# Fitting a nanobody to a MarR family regulator

The starting design is a 117-residue nanobody for which the model finds no convincing position on its target, a MarR family transcriptional regulator from Actinomycetes.

Target: MQLIEQHSAGSSAGFLLWHANLRWQRTLTDVLAPMGLTHVQFVVLSTVWWLGRAGDAPRQGEVAEHGGLDTAMTSQVTNALVAKGWIVRGQDPSDGRVSLLYLSPSGRELTELAVVSLDEAERAFFAAAGEQAGDRTRLIEVLRLLADRDERGSRQSD

Starting nanobody: QVQLQESGGGLVQPGGSLRLSCAASGSIFNIVIMGWYRQAPGKQRELVAAIAINGATKYADSVKGRFTISRDNAKNTVYLQMNSLKPEDTAVYYCTAINLDGGPRYWGQGTQVTVSS

Every structure and binding outcome here is a computer prediction, and none comes from an experiment. Numbering runs straight along each chain, without an antibody scheme. Each round alters the parent, the best design so far. Substituted residues belong to the nanobody, and the residues they touch belong to the target.

## CDR2 and CDR3

Round 1 is K58->L + N99->R + G103->A, at positions with no defined contacts yet. What's the predicted effect on binding?

Result: Positive, strongly so, and this becomes the parent. L58 rests against E112 and L113, R99 grazes W86, and A103 forms a backbone-to-backbone hydrogen bond with K84. Both loops now have a foothold, though no single substitution can take the credit.

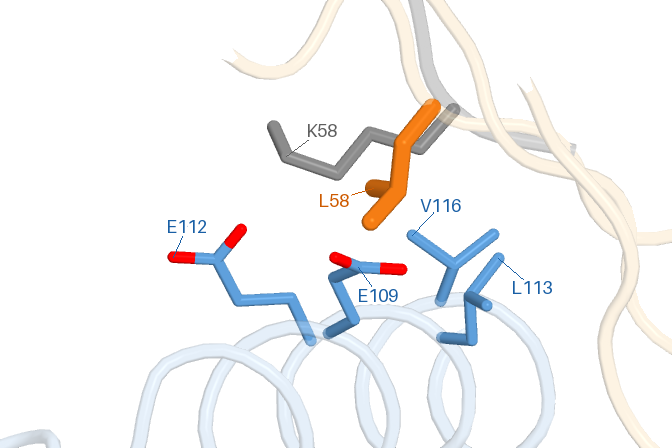
K58->L near target E109, E112, L113 and V116, with the old side chain gray, the new one orange and target residues blue. These views use one predicted model apiece and draw its polar contacts as dashes; the description keeps to bonds found in a majority of the models.

Round 2 is P104->K, at a CDR3 position with no lasting target contact. Would it make predicted binding worse or better?

Result: Better, and it is kept. K104 makes no lasting contact either, but nanobody V32 now meets M35, I33 meets E109, and A103 meets G85. Removing the rigid proline may let the loop settle.

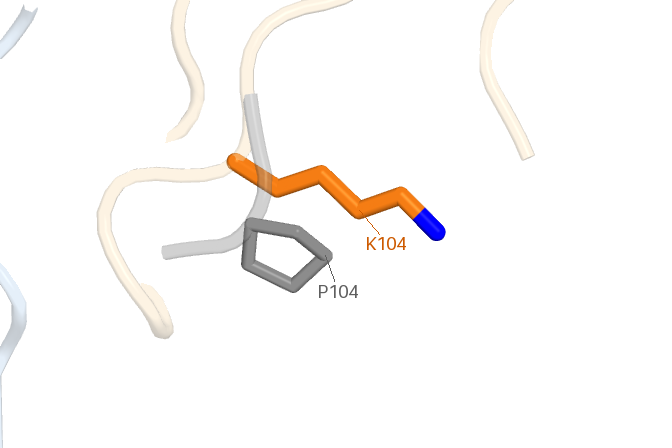
P104->K, with no target residue near enough to draw.

Round 3 is L58->K + R99->D + A103->G. L58 lies against E112 and L113, and R99 grazes W86. A103 packs against G85 and W86 and hydrogen-bonds to K84 and S106. Would this variant be expected to beat the parent?

Result: Probably not; they'd be even, so the parent stays. K58 forms a salt bridge with E112, D99 still grazes W86, and G103 keeps the hydrogen bonds without the packing. Nanobody N54 gains a hydrogen bond to V31's backbone, and A56 reaches S117. Gains and losses may cancel.

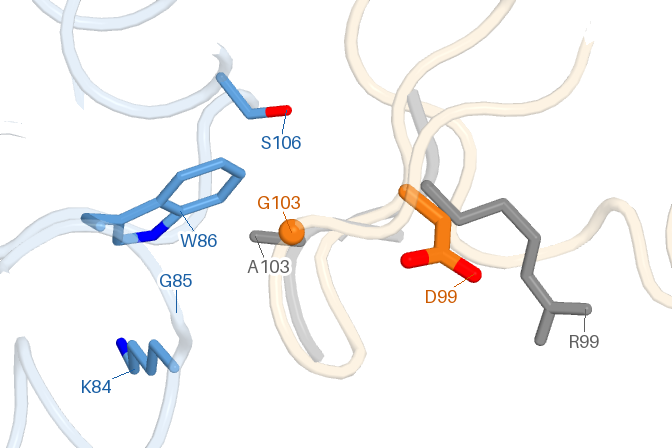
A103->G and R99->D beside target K84, G85, W86 and S106.

## CDR1 and its neighbors

Round 4 is V32->A + I98->V + R105->P. V32 touches M35, I98 sits against W86, S106 and E109, and R105 forms a salt bridge with E109. What's the likely effect?

Result: Likely a large loss in binding. The nanobody shifts pose, with A32 on target Y102, V98 on target P105 and R108, and the new proline on those two and E109. Shrinking two hydrophobic side chains while removing a salt bridge plausibly undermines the old fit.

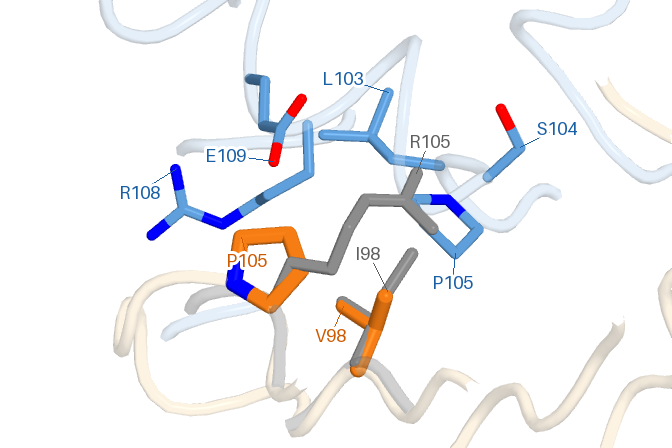
I98->V and R105->P near target P105, R108 and E109, with the old binder laid onto the new pose.

Round 5 is I28->T + N30->D + L58->M. The first two have no stable target contacts, while L58 leans on E112 and L113. What's the predicted effect?

Result: Positive, and this is the new parent. M58 lies across E109 and L113, while T28 and D30 stay clear of the target. Flexible methionine may fit this helix better, but the CDR1 substitutions could also contribute indirectly.

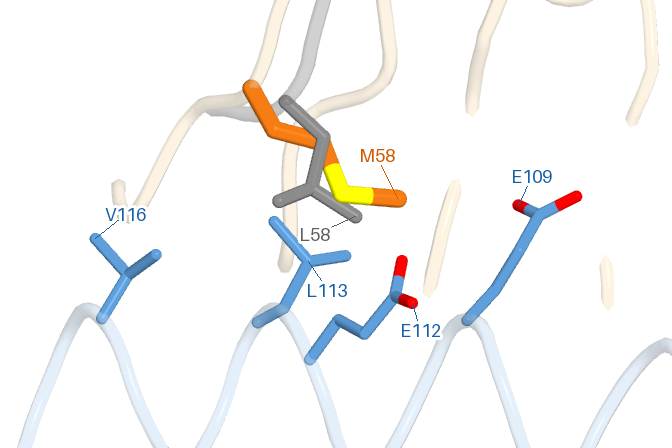
L58->M beside target E109, E112, L113 and V116.

## The loops around target P34 and W86

Round 6 is N54->F + I98->W + G102->A. N54 touches M35 and hydrogen-bonds to S117 and V31's backbone. I98 contacts W86, S106 and E109, and G102 skims K84 and G85. Is modelled binding worse or better?

Result: Much worse. No reliable pose remains. Phenylalanine cannot make asparagine's side-chain hydrogen bonds, and tryptophan may be too bulky at 98, but these effects cannot be separated.

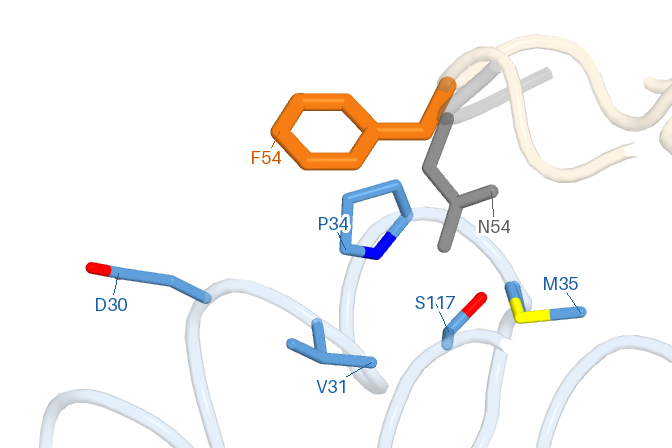
N54->F near target V31, P34, M35 and S117, with the variant laid onto the earlier pose.

Round 7 is I53->P, replacing a side chain that rests on P34. Would it beat the parent in predicted binding?

Result: Probably not; it would fall short. P53 still touches P34, while nanobody N54 loses M35. Proline may constrain CDR2 awkwardly, though the contacts alone say little.

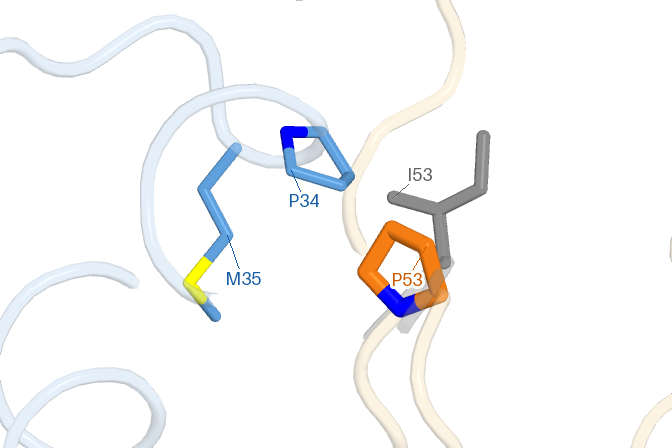
I53->P beside target P34 and M35.

Round 8 is A50->S + I53->T + G102->K. A50 lightly touches E109 and L113, I53 rests on P34, and G102 skims K84 and G85. What's the likely effect?

Result: Likely a loss in binding. Yet S50 hydrogen-bonds to E109, T53 to P34's backbone, and K102 to K84, backbone to backbone. These bonds may not repay the cost of stripping water from polar groups and giving up isoleucine's packing.

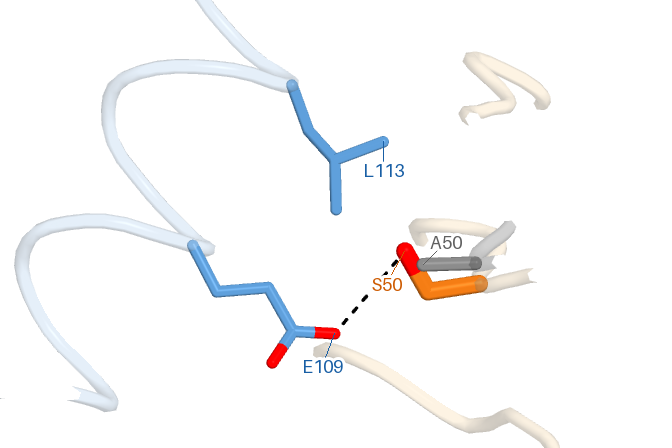
A50->S beside target E109 and L113.

Round 9 is M58->K + I98->F + L100->V. M58 covers E109 and L113, I98 contacts W86, S106 and E109, and L100 touches G36. What's the computed effect on binding?

Result: Negative, by a wide margin. K58 pairs with E112 but leaves L113, F98 keeps the same partners, and V100 makes a backbone hydrogen bond to W86. Nanobody V32 loses L110, and A103 loses its bond to S106. The larger ring at 98 may be displacing its neighbors.

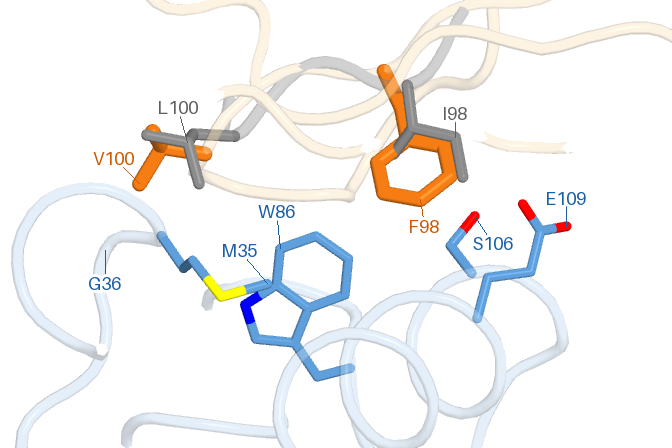
I98->F and L100->V among target M35, G36, W86, S106 and E109.

## Around target L113 and the adjoining loops

Round 10 is A52->I, enlarging a residue that touches L113. Would predicted binding be worse or better?

Result: Neither, so the parent stands. I52 keeps L113 and reaches M35. Nanobody L100 also gains M35 while N54 loses it, suggesting that packing is merely redistributed.

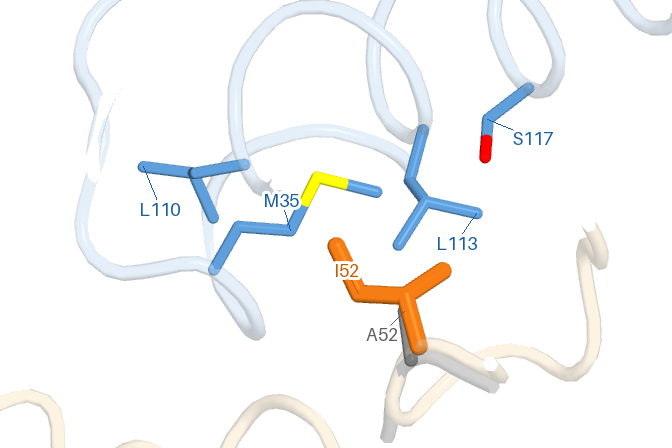
A52->I among target M35, L110, L113 and S117.

Round 11 is I33->Q, where isoleucine nestles against E109, L110 and L113. Would this variant be expected to outdo the parent?

Result: Probably not; it would bind less well. The pose changes, and Q33 keeps L113 and hydrogen-bonds to S117 but leaves E109 and L110. A polar amide seems poorly suited to a spot lined by leucines.

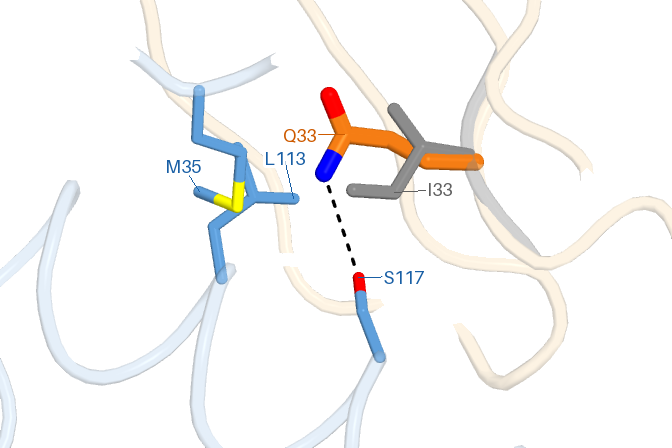
I33->Q near target M35, L113 and S117, with the old binder laid onto the new pose.

Round 12 is A52->G + I53->L + A103->V. A52 touches L113 and I53 touches P34. A103 lies against G85 and W86, with hydrogen bonds to K84 and S106. What's the likely effect?

Result: Likely a steep loss in binding. G52 and L53 only brush their partners, and V103 retains just K84. Nanobody V32 also loses L110, and I98 loses E109. The fit apparently depends on shape as well as hydrophobicity.

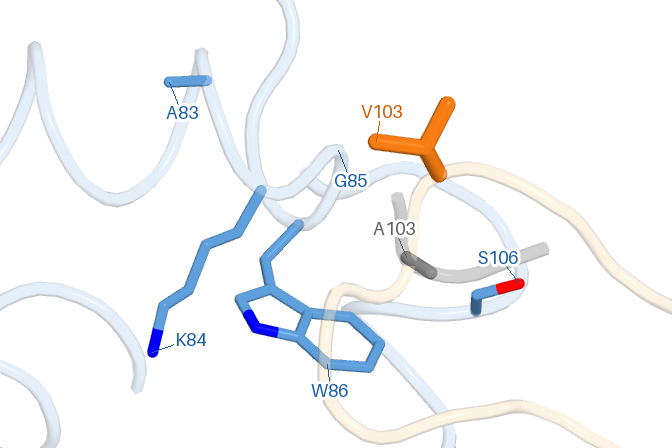
A103->V beside target K84, G85, W86 and S106.

Round 13 is I53->H + R99->D + L100->N. The old residues rest on P34, graze W86 and touch G36, respectively. What's the predicted effect?

Result: Negative. H53 hardly reaches P34, D99 still grazes W86, and N100 packs against and hydrogen-bonds to W86. Nanobody V32 swaps L110 for W86. Weaker hydrophobic packing is a plausible cause.

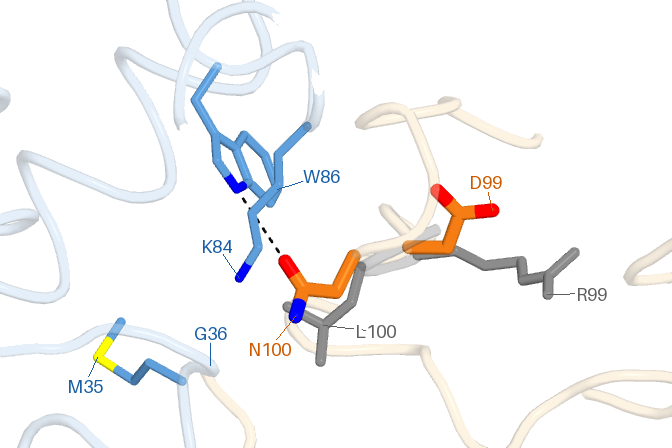
L100->N and R99->D near target M35, G36, K84 and W86.

Round 14 is M58->I, at the position covering E109 and L113. Is modelled binding worse or better?

Result: Neither, and methionine stays. I58 touches E112 and L113, while nanobody N54 loses M35. Either hydrophobic side chain seems able to cover L113.

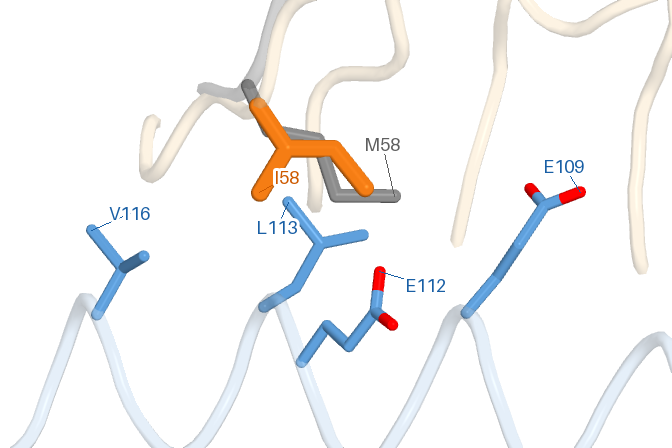
M58->I beside target E109, E112, L113 and V116.

Round 15 is A52->L, again at the alanine touching L113. Would it beat the parent in predicted binding?

Result: Probably not; they'd be level, and alanine stays. L52 contacts M35 and L113, nanobody L100 moves from G36 to M35, and N54 loses M35. As with isoleucine, there appears to be room but no net benefit.

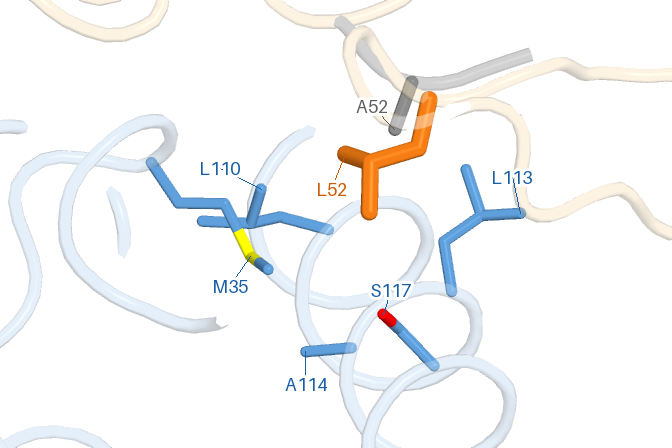
A52->L among target M35, L110, L113 and S117.

Round 16 is D30->N + M58->K + A103->G. D30 has no lasting contact, and M58 covers E109 and L113. A103 packs against G85 and W86 and bonds to K84 and S106. What's the likely effect?

Result: Likely a loss in binding. N30 stays off the target, K58 trades its old partners for an E112 salt bridge, and G103 keeps only the hydrogen bonds. Lost packing may matter, but K58 and G103 also appeared in round 3's tie, so the cause is uncertain.

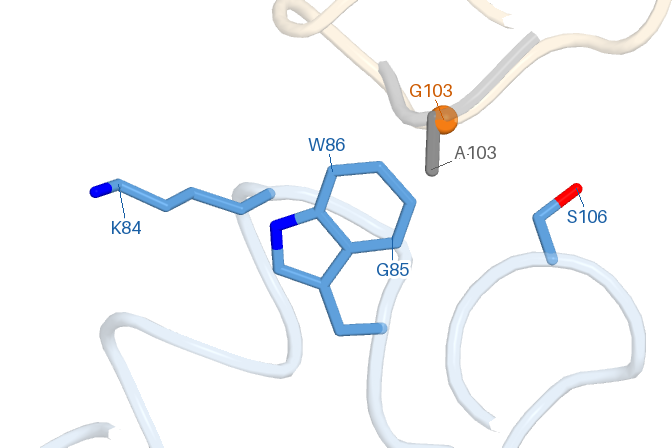
A103->G beside target K84, G85, W86 and S106.

Round 17 is I53->L + N54->D + L100->I. I53 rests on P34 and L100 on G36, while N54 touches M35 and bonds to V31 and S117. What's the predicted effect?

Result: Negative, sharply so. L53 leaves the target, D54 keeps only the S117 bond, and I100 touches M35 and G36. Nanobody V32 loses L110, and I98 loses E109. Aspartate's side chain cannot donate a hydrogen bond to a backbone carbonyl, which may explain losing V31.

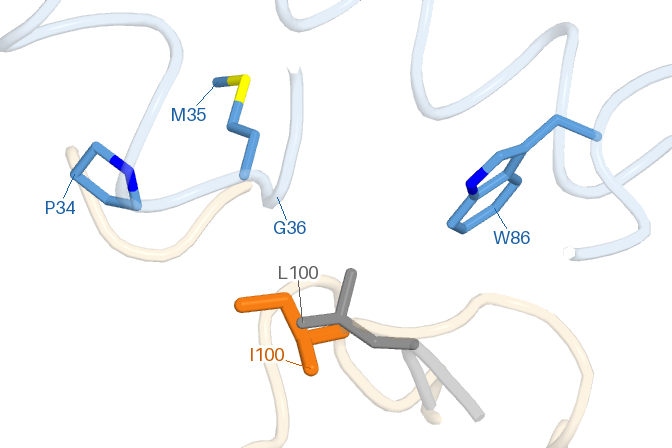
L100->I near target P34, M35, G36 and W86.

## What this target wants

The best design comes from round 5 and carries I28->T + N30->D + K58->M + N99->R + G103->A + P104->K. It has a confident modelled interface and is predicted to bind far better than the start.

Final nanobody: QVQLQESGGGLVQPGGSLRLSCAASGSTFDIVIMGWYRQAPGKQRELVAAIAINGATMYADSVKGRFTISRDNAKNTVYLQMNSLKPEDTAVYYCTAIRLDGAKRYWGQGTQVTVSS

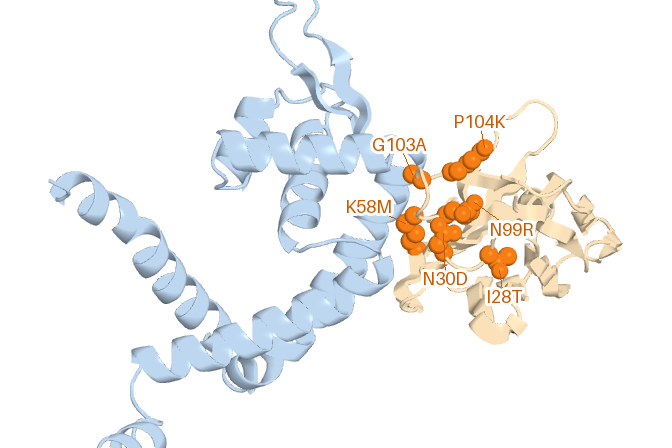
The final complex, with the target pale blue, the nanobody pale orange and side chains that differ from the start as orange spheres.

The predictions favor aliphatic side chains across the target's M35, L110 and L113, supplied by nanobody V32, I33, A52 and M58. Position 52 tolerates isoleucine or leucine, and 58 tolerates isoleucine. They also favor I53 against P34 and I98 against W86, S106 and E109. Every variant replacing either isoleucine fares worse, although only I53->P is tested alone.

Polar contacts frame that packing. Nanobody N54 bonds to V31 and S117, framework Y37 and CDR3's R105 engage E109, and small A103 bonds through its backbone to K84 and S106. Nearby, nanobody L100 rests on G36, and lysine is favored over proline at 104.

The predictions argue against glutamine at 33, proline at 53 and, more tentatively, aromatic bulk at 54 or 98. Above all, they discourage giving up well-fitted hydrophobic packing just to add a hydrogen bond or salt bridge.